The target is small ribosomal subunit protein bS6 from Dictyoglomus turgidum. Its site is a face of beta strands with adjoining loops, where hydrophobic and charged side chains lie close together.

Target sequence: MRKYEIMCLISPELSEEDFKTLYEGIQQDIQNLGGEVQNVDVWGKRTLAYPVKKFTEGYYVVMNFLFPQTQLPEFERRLKLREKLLRYMITLLEKEE

The binder is an antibody Fv, which starts as: VH: EVQLVESGGGLVQPGGSLRLSCAASGFTSKYPIMNWVRQAPGKGLEWVGQIQFKYSDYTTHYAESVKGRFTISRDDSKNSLYLQMNSLKTEDTAVYYCARLDLSSKYVPLYWGQGTTVTVSS VL: DIVMTQTPLSLSVTPGQPASISCKSSQSLVDSLGVNQLNWVLQKPGQSPQRLIYEASKRDSGVPDRFSGSGSGTDFTLKISRVEAEDVGVYYCMQSLDGWTFGQGTKLEIK

Backbone model:
Amino acid sequence: MRKYEIMCLISPELSEEDFKTLYEGIQQDIQNLGGEVQNVDVWGKRTLAYPVKKFTEGYYVVMNFLFPQTQLPEFERRLKLREKLLRYMITLLEKEE
Amino acid sequence: EVQLVESGGGLVQPGGSLRLSCAASGFTSKYPIMNWVRQAPGKGLEWVGQIQFKYSDYTTHYAESVKGRFTISRDDSKNSLYLQMNSLKTEDTAVYYCARLDLSSKYVPLYWGQGTTVTVSS
Amino acid sequence: DIVMTQTPLSLSVTPGQPASISCKSSQSLVDSLGVNQLNWVLQKPGQSPQRLIYEASKRDSGVPDRFSGSGSGTDFTLKISRVEAEDVGVYYCMQSLDGWTFGQGTKLEIK
Repeated sequence: MRKYEIMCLISPELSEEDFKTLYEGIQQDIQNLGGEVQNVDVWGKRTLAYPVKKFTEGYYVVMNFLFPQTQLPEFERRLKLREKLLRYMITLLEKEE
Repeated sequence: EVQLVESGGGLVQPGGSLRLSCAASGFTSKYPIMNWVRQAPGKGLEWVGQIQFKYSDYTTHYAESVKGRFTISRDDSKNSLYLQMNSLKTEDTAVYYCARLDLSSKYVPLYWGQGTTVTVSS
Repeated sequence: DIVMTQTPLSLSVTPGQPASISCKSSQSLVDSLGVNQLNWVLQKPGQSPQRLIYEASKRDSGVPDRFSGSGSGTDFTLKISRVEAEDVGVYYCMQSLDGWTFGQGTKLEIK
């Protein structure tokens, strides 16, 4: 099990309720693949400094989680199927002080 | 404890090249948007350009006055920002600051370095 | 290109008196979420710049409440309710809607 962080950019077309359903679905995927969500930081809708897929705004959420690294390919496969997940970035967390 | 330190300034002839660096330390944010800003002697502030963080593909944007001559890059493994300056003109003489926006959930602080001086003179 | 115009360019103020600086942009600074992308930046003598106000009216952390920003769209104002000696420096408005653009600066001095 390794510590990871994911930052998600989600389509501004979604309602706040559908935005929540989407990122809760990602949390469920983490759990179903043997991980554990440690923190969910909902940033909400924000303007983007430059357009992403023609959108000038989007929803952000950042999650910290424990996850078996051997399952990362399957997790990313599931993420890529989510049409309204515009971008994501998974970072392996290291000790920083 | 957070710090931005610019380096690489100096004297260069018109038409020459120079590479500036900005080293970041003490920051915990992983989503910085980095900027270069310059100030000619006795003049006001002028934005030079910006580079996005990794998930925005490190997209860069430049002021028209430097477009095509200056290139901004970054190395996240070294917490460093760079400004490659080519085809330098006397008008590029200035103190160059790096400026950091830490994208976060609520408050996005803006940090500045102390500056490095570039002099373009025959 | 967005042009930022500041007035006055120089201001001399007796300590304890108010000061006001105007900033006008060539186009609206309201973004797609209705937020004014207008900032106020102070450069004290011999120092690096520091932001005081963002989103037209929000103070950065540690900025005294005698500083207030107001305005929307194309017209913005920075007010200092009671000028102190430590407020000396050059004040810039800065748009952050499309790249950054600074006004010419307003030099604040103590009489």

Numbering is sequential along each chain and follows no antibody scheme. All structures and binding effects here are computed estimates that only experiments could confirm. Each variant is compared with the baseline, the best design so far.

## Heavy-chain 104

Q: Heavy-chain S104, in CDR-H3, makes a backbone hydrogen bond to target R46. What does S104->G do?

A: It is predicted to be tolerated, and the baseline stays. Glycine keeps the bond, probably because that contact needs no side chain.

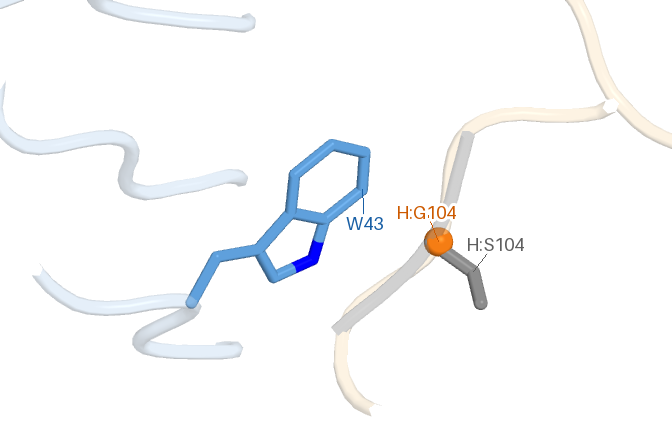
Heavy-chain S104->G near target W43, with the old side chain gray, the new one orange and target residues blue. Throughout, dashed lines are the polar contacts of just the one model drawn; only those that persist from model to model count as bonds in the text.

## Light-chain 32

Q: Light-chain S32, in CDR-L1, hydrogen-bonds to target E57. How does S32->K fare beside this acid?

A: Lysine is predicted to be tolerated, with no real change, and is not kept. It rests against target E57 without forming a salt bridge, which may be why the opposite charge adds nothing.

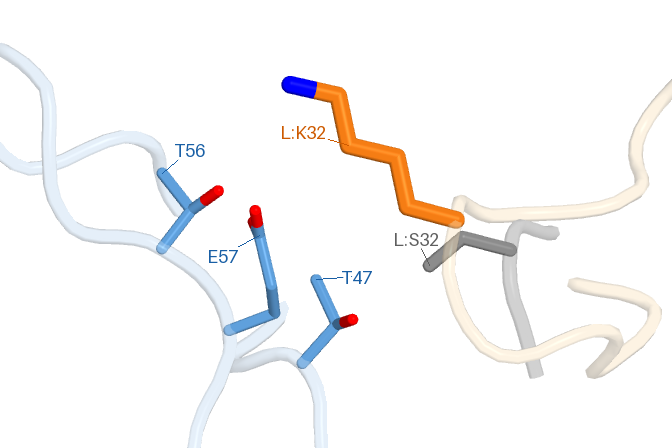
Light-chain S32->K with target T47, T56 and E57.

## Heavy-chain 105

Q: Heavy-chain S105, in CDR-H3, lies against target W43 and makes a backbone hydrogen bond to target R46. What about S105->E?

A: This mutation is predicted to be damaging, so serine stays. The model cannot place the variant reliably, leaving no contacts to interpret, though a longer, acidic side chain may sit poorly near target D41.

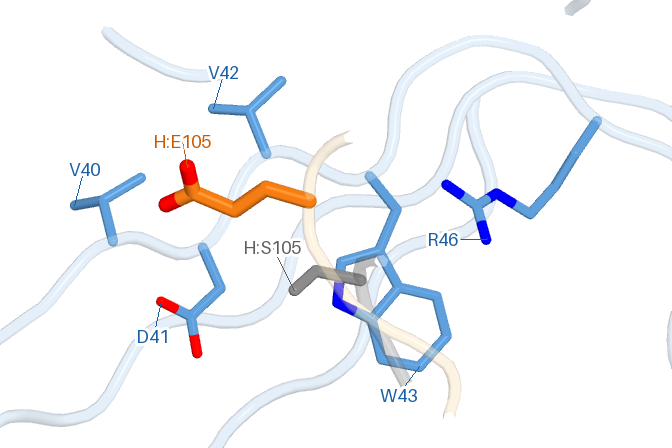
Heavy-chain S105->E with target D41, W43 and R46.

## Heavy-chain 55

Q: Heavy-chain Y55, in CDR-H2, touches target M89 and makes a backbone hydrogen bond to target R87. What happens when Y55->F removes its hydroxyl?

A: The change is predicted to be strongly advantageous and enters the baseline. Phenylalanine keeps the bond and settles among target M7, L9, Y60, R87, Y88 and M89, while heavy-chain D57 gains a hydrogen bond to target Y50. This largely hydrophobic patch probably accepts the ring more readily with no polar group to bury.

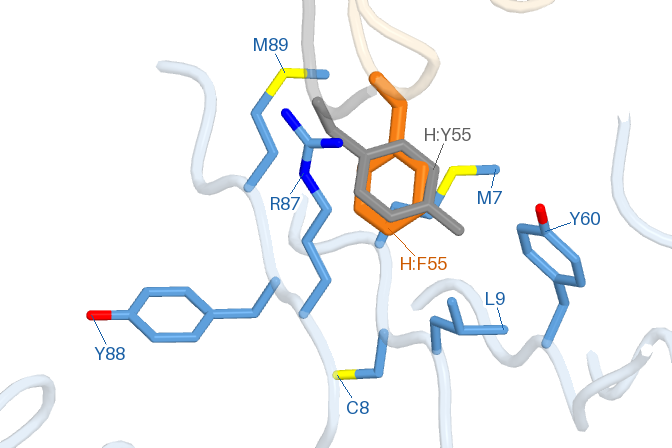
Heavy-chain Y55->F with target M7, L9, Y60, R87, Y88 and M89.

## Heavy-chain 55 again

Q: Heavy-chain F55 now occupies that patch. How does F55->V compare?

A: Valine is predicted to be damaging, and phenylalanine remains. It still touches target M7, L9 and M89, but loses Y60, Y88 and the bond to R87. A short, beta-branched side chain seems unable to span the patch.

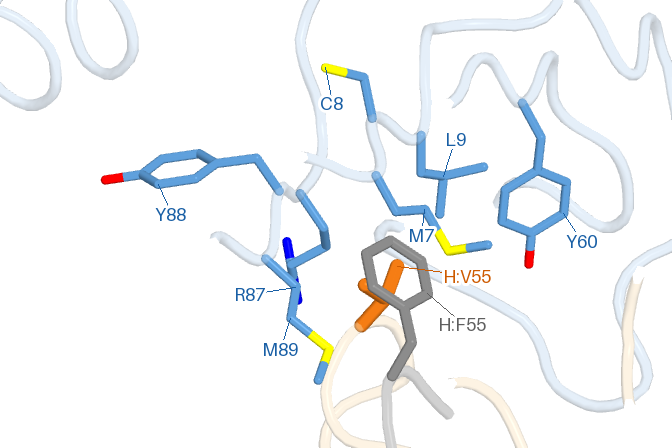
Heavy-chain F55->V with target M7, L9, Y60 and M89.

## Heavy-chain 55 and 57

Q: Near heavy-chain F55 and its patch, heavy-chain D57 forms a salt bridge with target R87 and a hydrogen bond with target Y50. What follows from F55->G with D57->Y?

A: The pair is predicted to be damaging and is dropped. Glycine only grazes the patch, and tyrosine leans on target R87 without either polar bond. Either loss could be responsible.

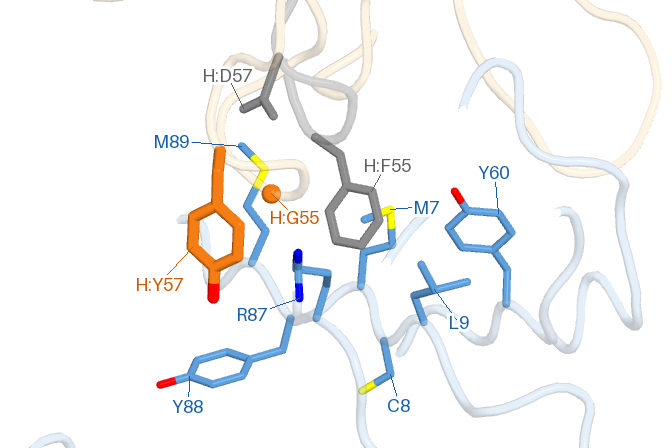
Heavy-chain F55->G and D57->Y with target M7, L9, R87 and M89.

## Heavy-chain 57

Q: What if heavy-chain D57->I alone replaces that partner of target R87 and Y50?

A: The effect is predicted to be damaging, so aspartate stays. Isoleucine finds no lasting contact with the target, suggesting that the carboxylate's polar bonds are what this position contributes.

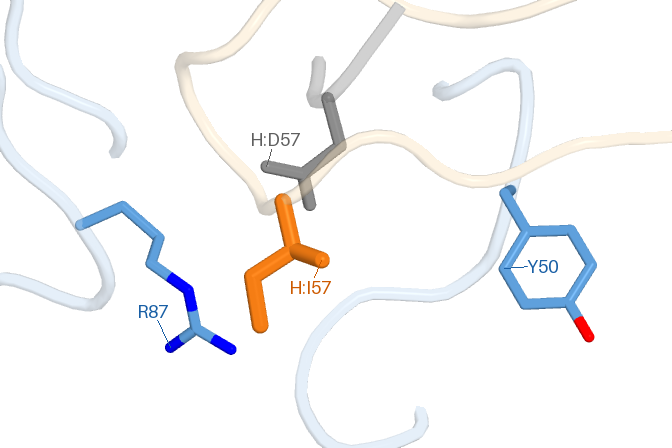
Heavy-chain D57->I with target Y50 and R87.

## Heavy-chain 104 again

Q: Heavy-chain S104 meets target R46 through a backbone bond. What does the long, charged side chain of S104->R bring?

A: Arginine is predicted to be tolerated but neutral, leaving the baseline as it is. The same bond persists and no contact is added, so side-chain identity appears to matter little here.

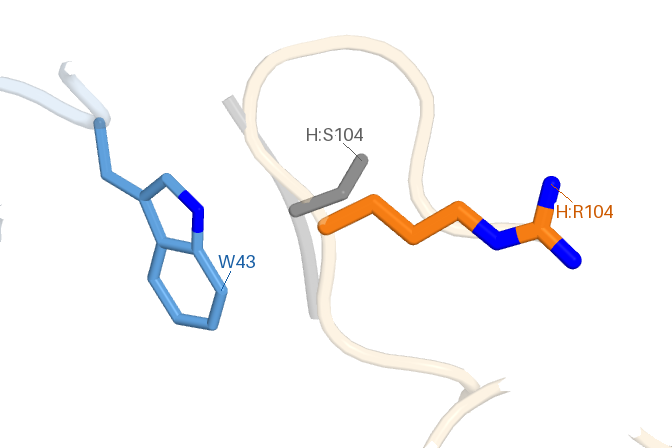
Heavy-chain S104->R with target W43.

## Heavy-chain 54 and 105

Q: Heavy-chain K54, in CDR-H2, touches target M89, while heavy-chain S105 now hydrogen-bonds to target D41 besides contacting W43 and R46. How do K54->Y and S105->G fare together?

A: They are predicted to be severely damaging, and neither is kept. Tyrosine only brushes the target, glycine retains just the backbone bond to target R46, and heavy-chain F55 loses its bond to target R87. Both loops seem disturbed, so neither mutation can be singled out.

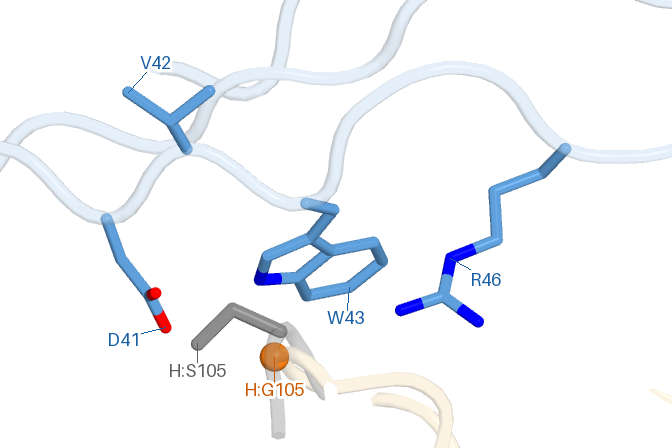
Heavy-chain S105->G with target D41, W43 and R46.

## Heavy-chain 30

Q: Heavy-chain K30, in CDR-H1, rests on target L93. What comes of K30->R, which keeps the charge?

A: Arginine is predicted to be advantageous and joins the baseline. It still touches target L93 and adds a salt bridge with target E5. Its broad, flat end may fit this spot better, with the charge pair as one possible contribution.

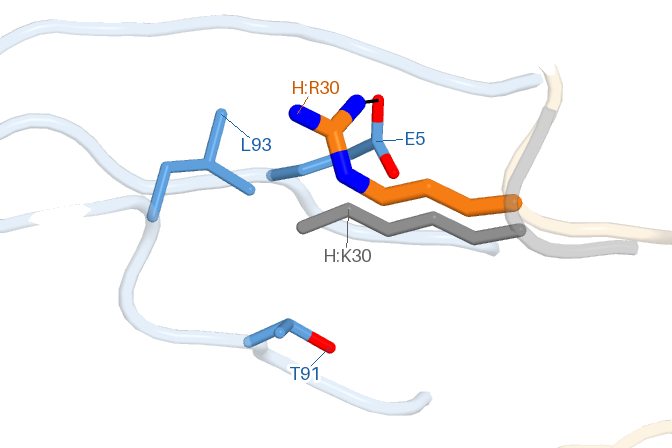
Heavy-chain K30->R with target E5, T91 and L93.

## Heavy-chain 105 again

Q: Heavy-chain S105 contacts target D41, W43 and R46. How does S105->H, which can also hydrogen-bond, compare?

A: Histidine is predicted to be damaging and is set aside. It keeps the bonds to target D41 and R46 but presses against D41 instead of W43. Serine may be small enough to satisfy both neighbours at once.

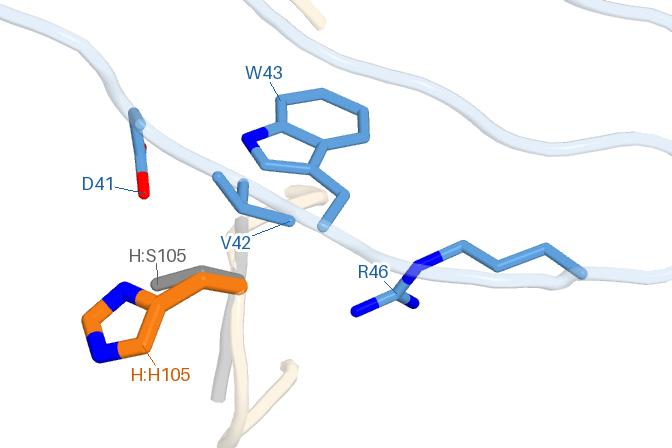
Heavy-chain S105->H with target D41, W43 and R46.

## Light-chain 31

Q: Light-chain D31, in CDR-L1, sits against target T47. What does D31->Y do?

A: It is predicted to be damaging, and the baseline holds. Tyrosine still touches target T47, but the binder shifts: light-chain L33 leaves that threonine, and heavy-chain D57 and T59 lose contacts with target Y50. The bulky ring probably fits only by moving the wider interface.

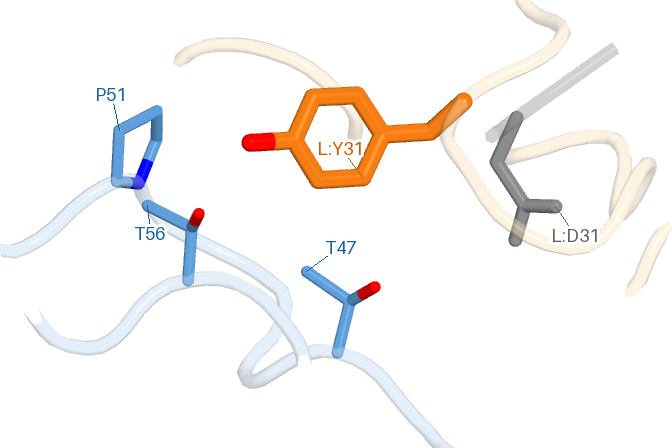
Light-chain D31->Y with target T47, P51 and T56.

## Heavy-chain 55 and 56

Q: Heavy-chain F55 fills the patch around target M7, L9 and M89, while heavy-chain S56 skims target Y50 and Y60. What about F55->L with S56->F?

A: Together they are predicted to be advantageous, and both enter the baseline. Leucine holds target M7, R87, Y88 and M89 and keeps the backbone bond, while the new phenylalanine covers target L9, L48, V52 and Y60. Two side chains likely bury more hydrophobic surface than one, though their separate effects are unknown.

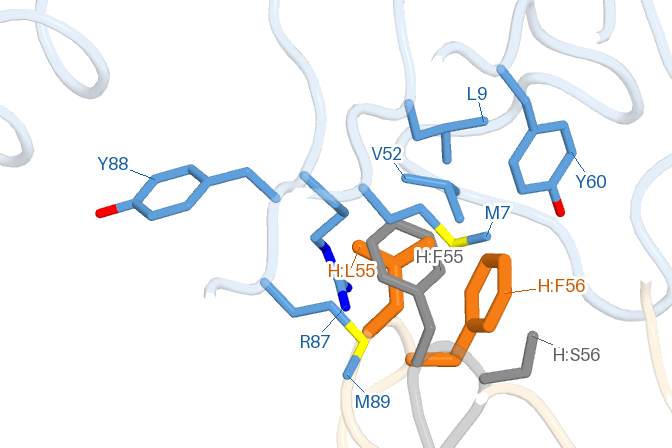
Heavy-chain F55->L and S56->F with target M7, L9, V52, Y60 and M89.

## Heavy-chain 56 and 104

Q: Heavy-chain F56 covers target L9, L48, V52 and Y60, and heavy-chain S104 bonds to target R46. What results from F56->I with S104->R?

A: The combination is predicted to be damaging and is not kept. Isoleucine hardly reaches the target, while arginine preserves the backbone bond. Since S104->R alone is tolerated on an earlier baseline, the missing ring is the likelier cause.

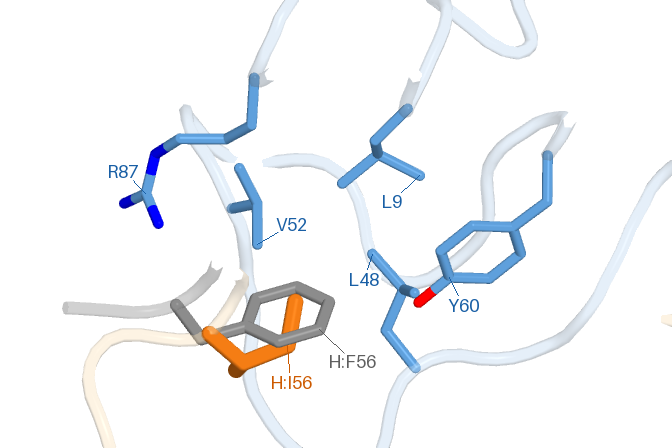
Heavy-chain F56->I with target L9, L48, V52 and Y60.

## Heavy-chain 30 and 104

Q: Heavy-chain R30 pairs with target E5 and touches target T91 and L93, while heavy-chain S104 bonds to target R46. How do R30->Y and S104->Q fare?

A: The pair is predicted to be tolerated, about level with the baseline, which stays. Tyrosine lacks the salt bridge but still lies on target T91 and L93, and glutamine keeps the backbone bond. Packing by a broad side chain may therefore matter as much as charge at heavy-chain 30.

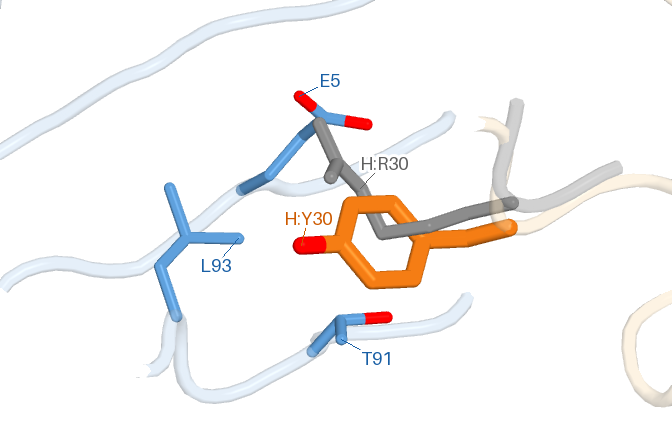
Heavy-chain R30->Y with target E5, T91 and L93.

## Heavy-chain 103

Q: Heavy-chain L103, in CDR-H3, leans on target W43. What happens when L103->Q makes it polar?

A: Glutamine is predicted to be tolerated, without gain, so leucine remains. It lies against the same tryptophan, suggesting that this contact does not demand a purely hydrophobic partner.

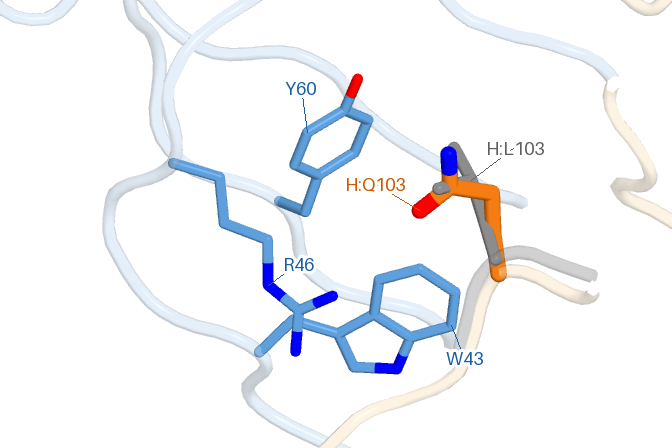
Heavy-chain L103->Q with target W43, R46 and Y60.

## Heavy-chain 31

Q: Heavy-chain Y31, in CDR-H1, hydrogen-bonds to target E5 and touches target M7, W43 and M89. What does Y31->L do?

A: It is predicted to be severely damaging, and tyrosine stays. Leucine retains target M7 and W43 but loses M89 and the bond to E5. The position probably needs the ring's reach together with its polar tip.

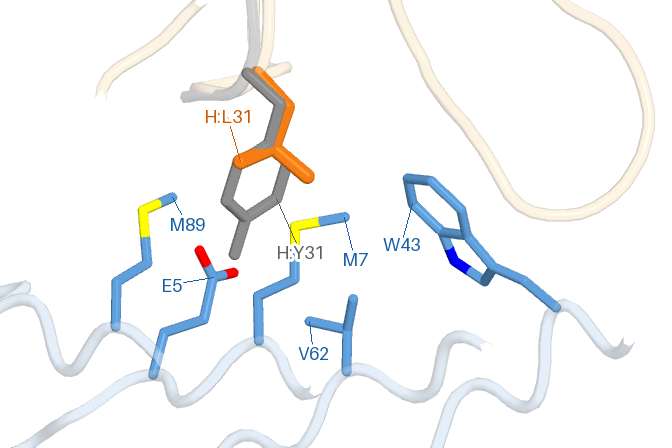
Heavy-chain Y31->L with target E5, M7, W43 and M89.

## Heavy-chain 31 and 106

Q: Heavy-chain Y31 has those same contacts, while heavy-chain K106, in CDR-H3, only grazes target R46. What follows from Y31->G with K106->R?

A: This variant is predicted to be severely damaging and is dropped. Glycine makes no stable contact. Arginine reaches target V42, W43 and R46, but heavy-chain S104 and S105 lose their bonds to target R46. Losing the tyrosine likely matters, given Y31->L, although the altered CDR-H3 contacts may contribute.

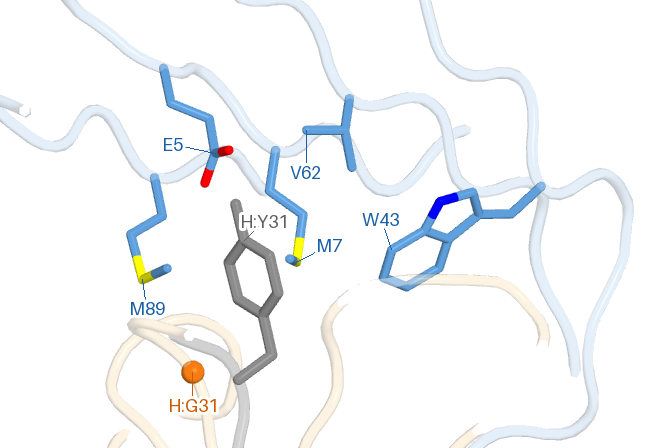
Heavy-chain Y31->G with target E5, M7, W43 and M89.

## The resulting design

The best design carries heavy-chain K30->R, Y55->L (by way of phenylalanine) and S56->F. It is predicted to be far better than the start, and its interface is modelled with confidence.

Its sequence: VH: EVQLVESGGGLVQPGGSLRLSCAASGFTSRYPIMNWVRQAPGKGLEWVGQIQFKLFDYTTHYAESVKGRFTISRDDSKNSLYLQMNSLKTEDTAVYYCARLDLSSKYVPLYWGQGTTVTVSS VL: DIVMTQTPLSLSVTPGQPASISCKSSQSLVDSLGVNQLNWVLQKPGQSPQRLIYEASKRDSGVPDRFSGSGSGTDFTLKISRVEAEDVGVYYCMQSLDGWTFGQGTKLEIK

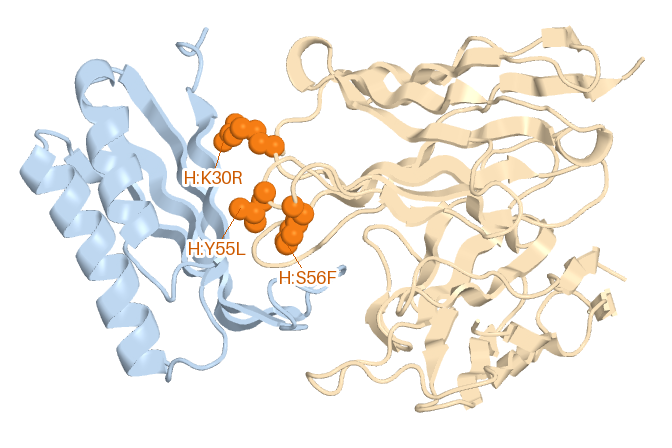
The whole final complex, with the target pale blue, the binder pale orange and side chains that differ from the start as orange spheres.

## What this target wants

The predictions favor hydrophobic coverage from CDR-H2: leucine at heavy-chain 55 against target M7, Y88 and M89, paired with phenylalanine at heavy-chain 56 against target L9, L48, V52 and Y60. Around these they favor heavy-chain Y31 bonding to target E5, heavy-chain D57 pairing with target R87, and the small, polar heavy-chain S105 beside target W43. Heavy-chain 30 appears to suit a broad side chain such as arginine, while heavy-chain 103 and especially 104 allow some freedom.

The predictions argue against short or beta-branched side chains at heavy-chain 55 and 56, against removing the tyrosine at heavy-chain 31 or the acid at heavy-chain 57, and against added bulk at heavy-chain 105 or light-chain 31.